Nanobody variants against a FAS1-like dehydratase domain

The starting design is a nanobody that sits against the strands of its target, a FAS1-like dehydratase domain-containing protein from Bhargavaea, mainly through its CDR2 loop. All structures here are predicted, and every binding outcome is computed from them rather than measured.

Target: MTTVGFEFDYTPLVLEPEVVRTFSESVGYSGPGLPPTIYSAALYRGERNLYTFLDELGLGEAHVLHVEQQFETLQEPEEGETLRMTSRVVGDEQKKKWRILIVETSIRSDADEVAKAQMTYFCRKGGDAE

Starting design: QVQLVESGGGLVQAGGSLRLSCTASGRTSSILAVAWFRQAPGKERDRVSAIYFEPDYTWYHDSVKGRFTISRDNAKNTVYLQMNSLKPEDTAVYYCAAGVRAGGGGSIEYDYWGQGTQVTVSS

Structure prediction before any mutation:
Amino acid sequence: MTTVGFEFDYTPLVLEPEVVRTFSESVGYSGPGLPPTIYSAALYRGERNLYTFLDELGLGEAHVLHVEQQFETLQEPEEGETLRMTSRVVGDEQKKKWRILIVETSIRSDADEVAKAQMTYFCRKGGDAE
Amino acid sequence: QVQLVESGGGLVQAGGSLRLSCTASGRTSSILAVAWFRQAPGKERDRVSAIYFEPDYTWYHDSVKGRFTISRDNAKNTVYLQMNSLKPEDTAVYYCAAGVRAGGGGSIEYDYWGQGTQVTVSS
């Protein structure tokens, strides 16, 4: 089974005013619109989150380093919109003792993509494969 | 703990080059990554480049790709940022930061910071 092409849908995030306000305050954000970190933070919440994603790839007990992430904002979503996020594995290669995963993450509101990122993970066996 | 000292800043004309150094001391064997950040007057602090010690991996912000090179000399516990083709918009205080742990999802937590070194690029 190849990992390339694996897709994972996260728990959606509804941009309720209180959710946005609370998050902005917790990270000290006072600028316009959404805090830039809200997109990456959204991946860690709910039943289907980044940890679940890694578990479904068989990496739940691996040593994982998240070495690259840049979200590109394509448009600003509106208050009350529901963000739906999907990750897709687009690269999976071995470099010495490290498995390198390249993941594209798309964040959408309705049919419109509002943000995207390429994420890079370095993974190695800790106690998992034993 | 880890202590970091930056050096190599200064004034340079556009198109010029500088090399920044970040020398680490203390519990340096625990360092997972070193990054360079910069903060221009009136702007927020941005990460410009990082080097991961294990795995051997370097990262660059798109604004500096092709112009900046991060490297290290393990014997000297020093990380370098070679900055070529400098532009006035590269003017900032540059900080090195070190992380000794990864948080949730594997992201490095940069807990140790140098004092900063000024880079000024004149037109």

Numbering runs sequentially along each chain, with no antibody scheme. In the binder's CDR2, Y52, P55 and Y57 together cover a hydrophobic patch of target V67, W98 and F122. Binder E54 forms salt bridges with target K97 and R124 and a hydrogen bond with W98, while binder W59 rests on target E68 and Q70. From CDR3, G106 and S107 hydrogen-bond to target H66.

1. How does A to S at position 50 look for binding? Very promising: predicted binding improves greatly, and this variant becomes the current lead. The CDR2 alanine has no stable target contact, and serine only grazes target E68. The binder shifts, however, so that its Y52 packs against and hydrogen-bonds to target E68, and its Y57 hydrogen-bonds to target T120. The gain probably owes more to this new seating than to serine's own contact.

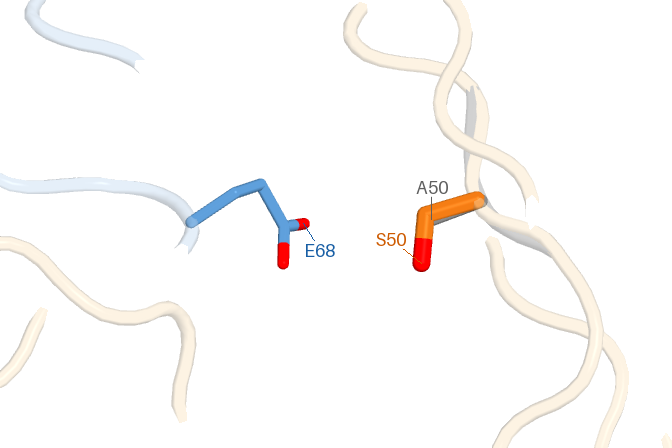
A to S at position 50 near target E68, with the old binder laid onto the new pose, the old side chain gray, the new one orange and target residues blue. Each close-up shows one of several predicted models, with close polar atoms joined by dashes; the description keeps to bonds found in a majority of the models.

2. Would G to V at position 105 help or hurt the interaction? Hurt, according to the prediction. This CDR3 glycine makes a backbone-to-backbone hydrogen bond with target H66, whereas valine merely brushes that residue. A branched side chain may disfavor the loop shape that glycine permits.

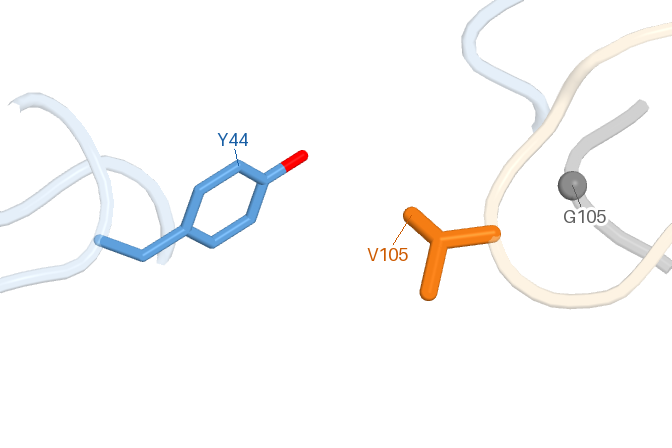
G to V at position 105, shown with target Y44.

3. Would the variant with S to L at position 107 be preferred over the current lead? No, the lead is predicted to bind better. Serine in CDR3 lightly touches target H66 and V67, and leucine packs against V67. That looks like a reasonable hydrophobic match, so the contacts do not explain the loss.

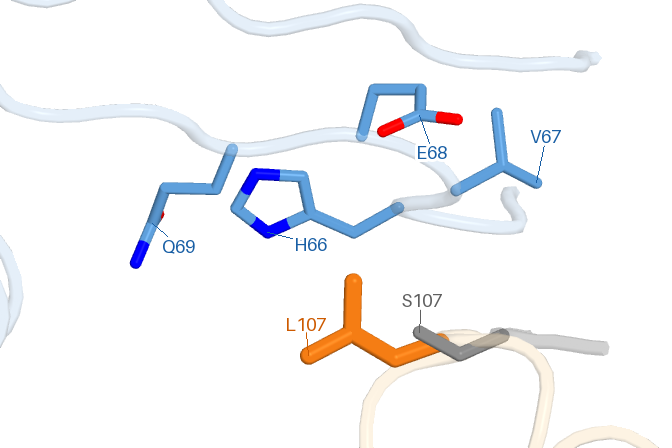
S to L at position 107, with target H66, V67, E68 and Q69.

4. Would Y to W at position 57 be expected to raise or lower binding? Lower it, most likely. Tyrosine lies against target I100, I102, T120 and F122 and hydrogen-bonds to T120. Tryptophan reaches target E68 but gives up I102 and the hydrogen bond, suggesting that tyrosine's shape and hydroxyl suit this surface better than a larger ring.

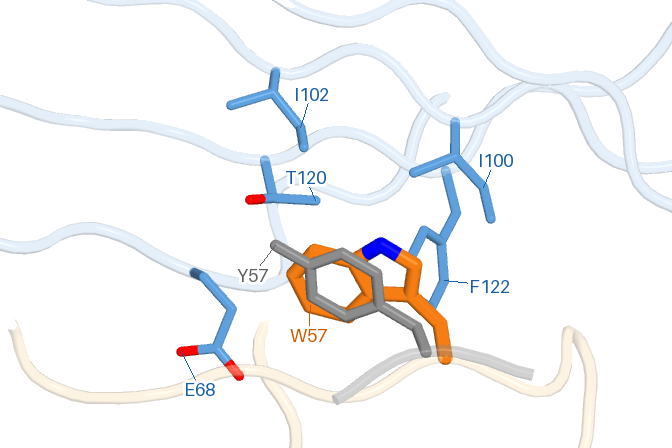
Y to W at position 57, with target E68, I100, I102, T120 and F122.

5. Would the variant with P to V at position 55 outcompete the current lead? No, it is predicted to lose by a wide margin. Proline contacts target W98, I100 and F122; valine misses I100, and the binder shifts. Target E68 loses its salt bridge to binder R47 and its packing and hydrogen bond with binder Y52. New contacts, from binder E54 to target R124 and binder Y57 to target V67 and E68, apparently cannot compensate. Proline's rigid ring may hold CDR2 in place.

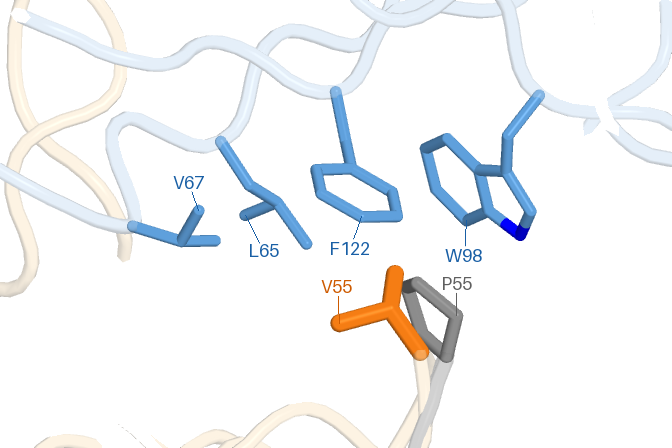
P to V at position 55, with target L65, V67, W98 and F122 and the old binder laid onto the new pose.

6. Does combining Y to Q at position 52, Y to L at 57, G to T at 105 and G to F at 106 give better affinity? No, far poorer predicted affinity. In the lead, the tyrosines pack on the target and hydrogen-bond to its V67 backbone, E68 and T120, while the glycines lie by target H66. The variant cannot be placed reliably, so its contacts are unknown. Losing both rings is a plausible cause, but no change is isolated.

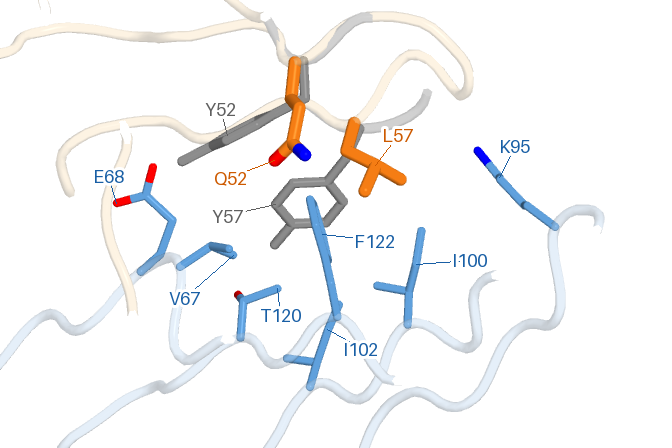
Y to L at position 57 and Y to Q at 52, laid onto the earlier pose, with target residues including V67, E68, T120 and F122.

7. How does G to D at position 106 look for binding? Promising: modelled binding improves, and the change joins S50 in the current lead. Glycine only skims target L65, H66 and V67, whereas aspartate takes over the backbone hydrogen bond to H66 from binder G105. Target E68 also gains packing from binder R47 and a hydrogen bond from binder S50. Since aspartate bonds through its backbone, the benefit may reflect loop positioning more than charge.

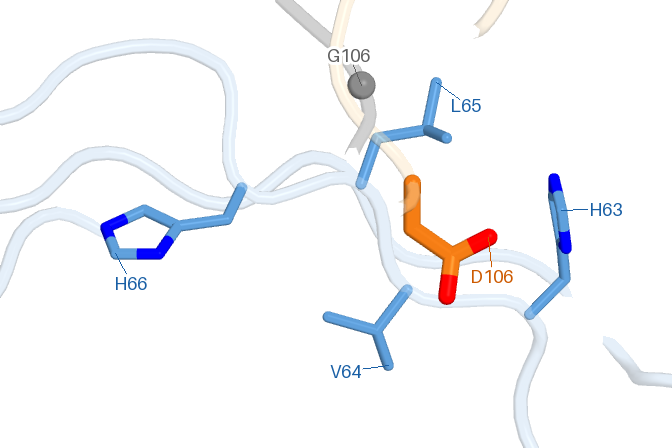
G to D at position 106, with target H63, V64, L65 and H66.

8. Would Y to W at position 52, E to V at 54, P to W at 55 and D to N at 106 together help or hurt? Hurt badly, the prediction says. In the lead, these positions engage target H66, V67, E68 and the patch around W98 and F122. No trustworthy placement emerges for the variant. Two tryptophans might crowd CDR2, though any of the changes could contribute.

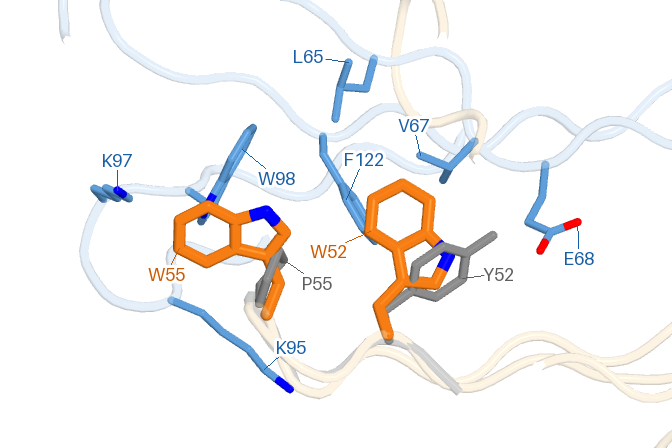
P to W at position 55 and Y to W at 52, laid onto the earlier pose, with target residues including V67, E68, W98 and F122.

9. Would the variant with W to F at position 59 be preferred for engaging the target? No; neither is predicted to bind better, so tryptophan stays. Both rings rest on target E68 and Q70, although binder R47 stops packing against E68 in the variant. The smaller aromatic seems sufficient here.

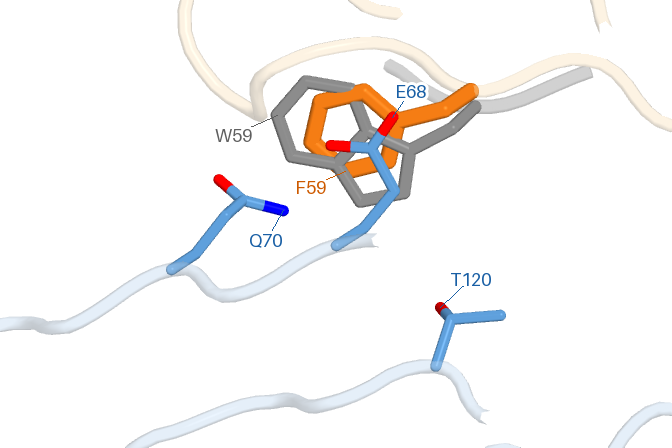
W to F at position 59, with target E68, Q70 and T120.

10. Would F to I at position 53, D to E at 56, A to F at 102 and G to A at 104 be expected to raise or lower binding? Raise it, most likely, and all four enter the current lead. Positions 53 and 104 have no lasting target contact before or after, and 56 keeps its backbone hydrogen bond to target K95. At 102, a faint touch on target L65 becomes packing on L65 and V67. Binder Y60 gains a backbone hydrogen bond to target Q70, and binder D106 now packs against target H66 and bonds to its backbone. Lost are binder R47's packing and S50's bond with target E68, and binder P55's contact with target K95. Phenylalanine covering hydrophobic surface is an attractive explanation, but the credit belongs to the set.

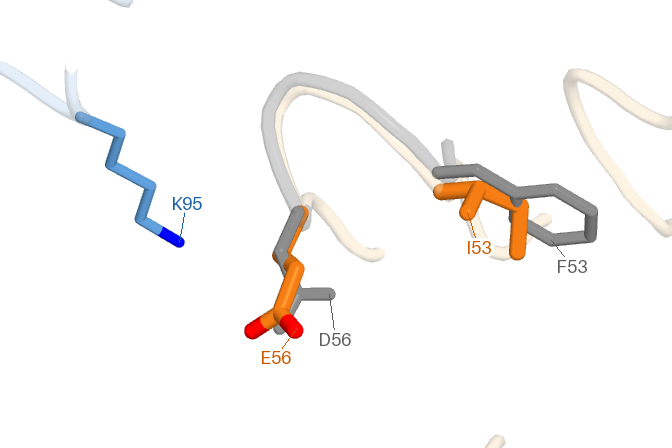
D to E at position 56 and F to I at 53, with target K95.

11. Would the variant with S to T at position 107 outcompete the current lead? Plausibly not; they look evenly matched in the prediction, and serine stays. Both residues barely reach target H66 and V67, so the added methyl group seems to find little to do.

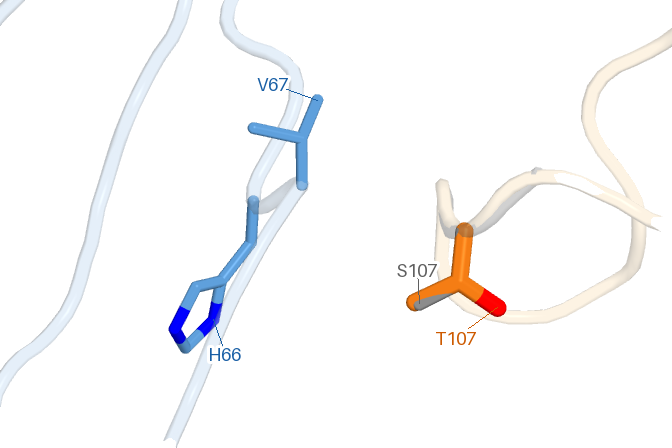
S to T at position 107, with target H66 and V67.

12. Does combining P to V at position 55, Y to F at 57, G to Y at 105 and S to F at 107 give better affinity? No, much poorer computed affinity, with no dependable pose. Phenylalanine lacks the hydroxyl for bonding to target T120, and bulky rings replace small residues beside target H66. Valine at 55 is already costly alone in variant 5, making it a likely contributor.

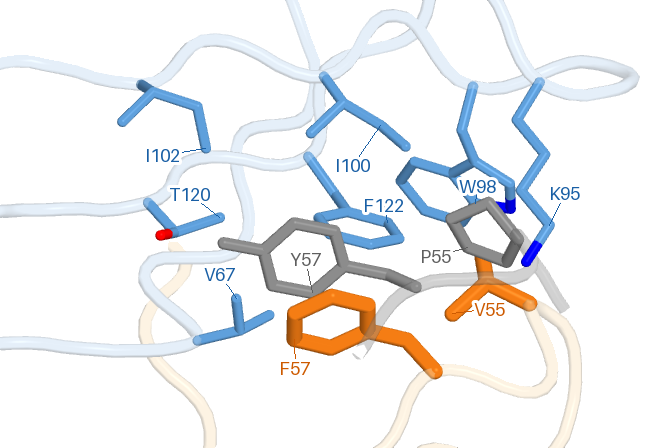
Y to F at position 57 and P to V at 55, with target residues including W98, I100, T120 and F122.

13. How does S to A at position 50 look for binding? Unremarkable, with predicted binding about unchanged, so serine stays. Either residue only grazes target E68. This reverses variant 1 without erasing its gain, perhaps because the later changes now sustain the pose without serine.

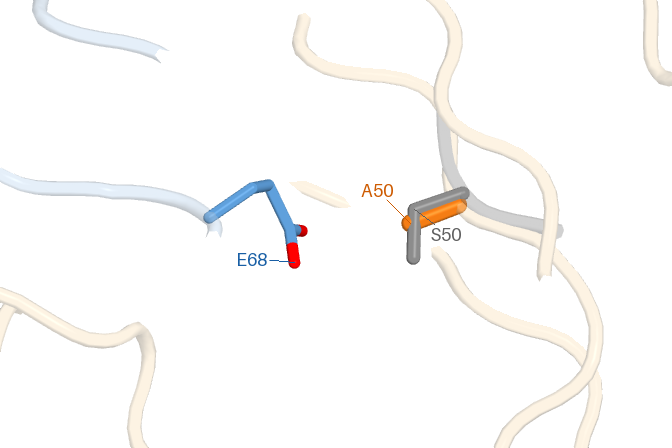
S to A at position 50, with target E68.

14. Would E to D at position 54, F to M at 102, D to E at 106 and S to V at 107 together help or hurt? Hurt, with a large predicted loss. The shorter acid at 54 no longer packs on target W98. Methionine keeps target L65 but loses V67, glutamate at 106 keeps L65 but loses H66, and position 107 remains marginal. Backbone hydrogen bonds from binder Y60 and D62 to target Q70 also vanish. Together these losses probably outweigh separating binder D62 from the like-charged target E72.

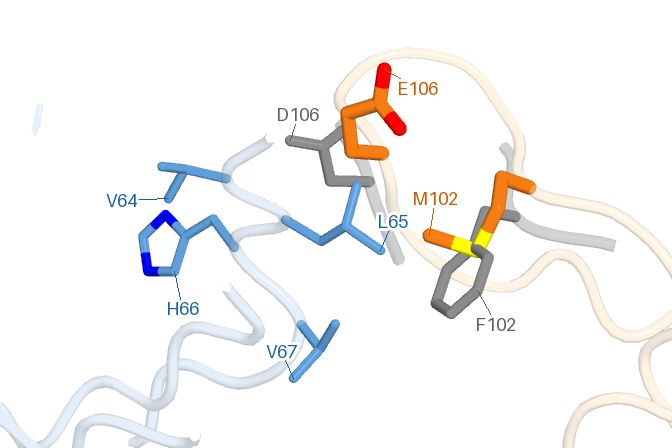
D to E at position 106 and F to M at 102, with target V64, L65, H66 and V67.

15. Would the variant with S to N at position 50 be preferred over the current lead? No, the lead is expected to bind better. Asparagine, like serine, scarcely meets target E68. Binder P55 regains target K95, but binder Y60 and D62 lose their backbone bonds to target Q70, and D62 its packing there. The larger side chain may nudge this framework stretch away.

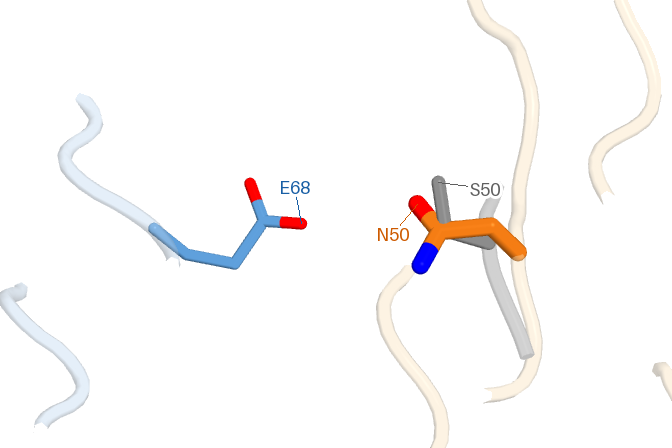
S to N at position 50, with target E68.

The best design is variant 10, carrying S50, I53, E56, F102, A104 and D106. It is predicted to bind far better than the start, with moderate confidence in its modelled interface.

Final design: QVQLVESGGGLVQAGGSLRLSCTASGRTSSILAVAWFRQAPGKERDRVSSIYIEPEYTWYHDSVKGRFTISRDNAKNTVYLQMNSLKPEDTAVYYCAAGVRFGAGDSIEYDYWGQGTQVTVSS

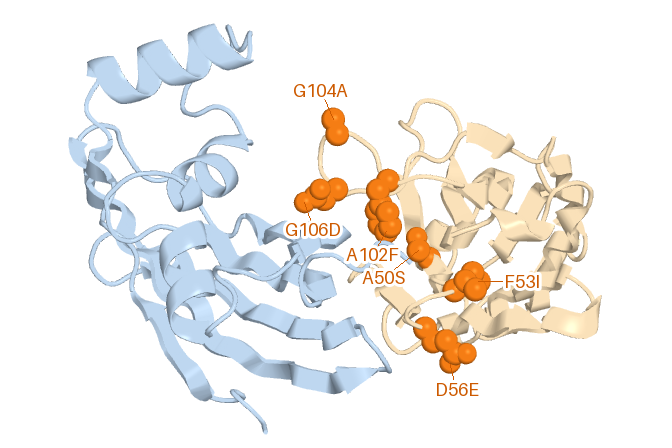
The whole final complex, with the target pale blue, the binder pale orange and side chains that differ from the start as orange spheres.

The predictions favor a CDR2 that covers target V67, W98, I100, I102 and F122, using a rigid proline at binder position 55 and tyrosines at 52 and 57 that also hydrogen-bond to target E68 and T120. Either tryptophan or phenylalanine serves at binder 59, and position 50 is best kept small. The framework adds a salt bridge from R47 to target E68 and backbone bonds from Y60 and D62 to target Q70. In CDR3, the predictions favor aspartate at 106 against target H66, glycine at 105 and serine or threonine at 107, with phenylalanine at 102 a plausible partner for target L65 and V67. They disfavor valine at binder 55 or 105, tryptophan at 57, leucine at 107, asparagine at 50, and replacing several of the main contact residues at once.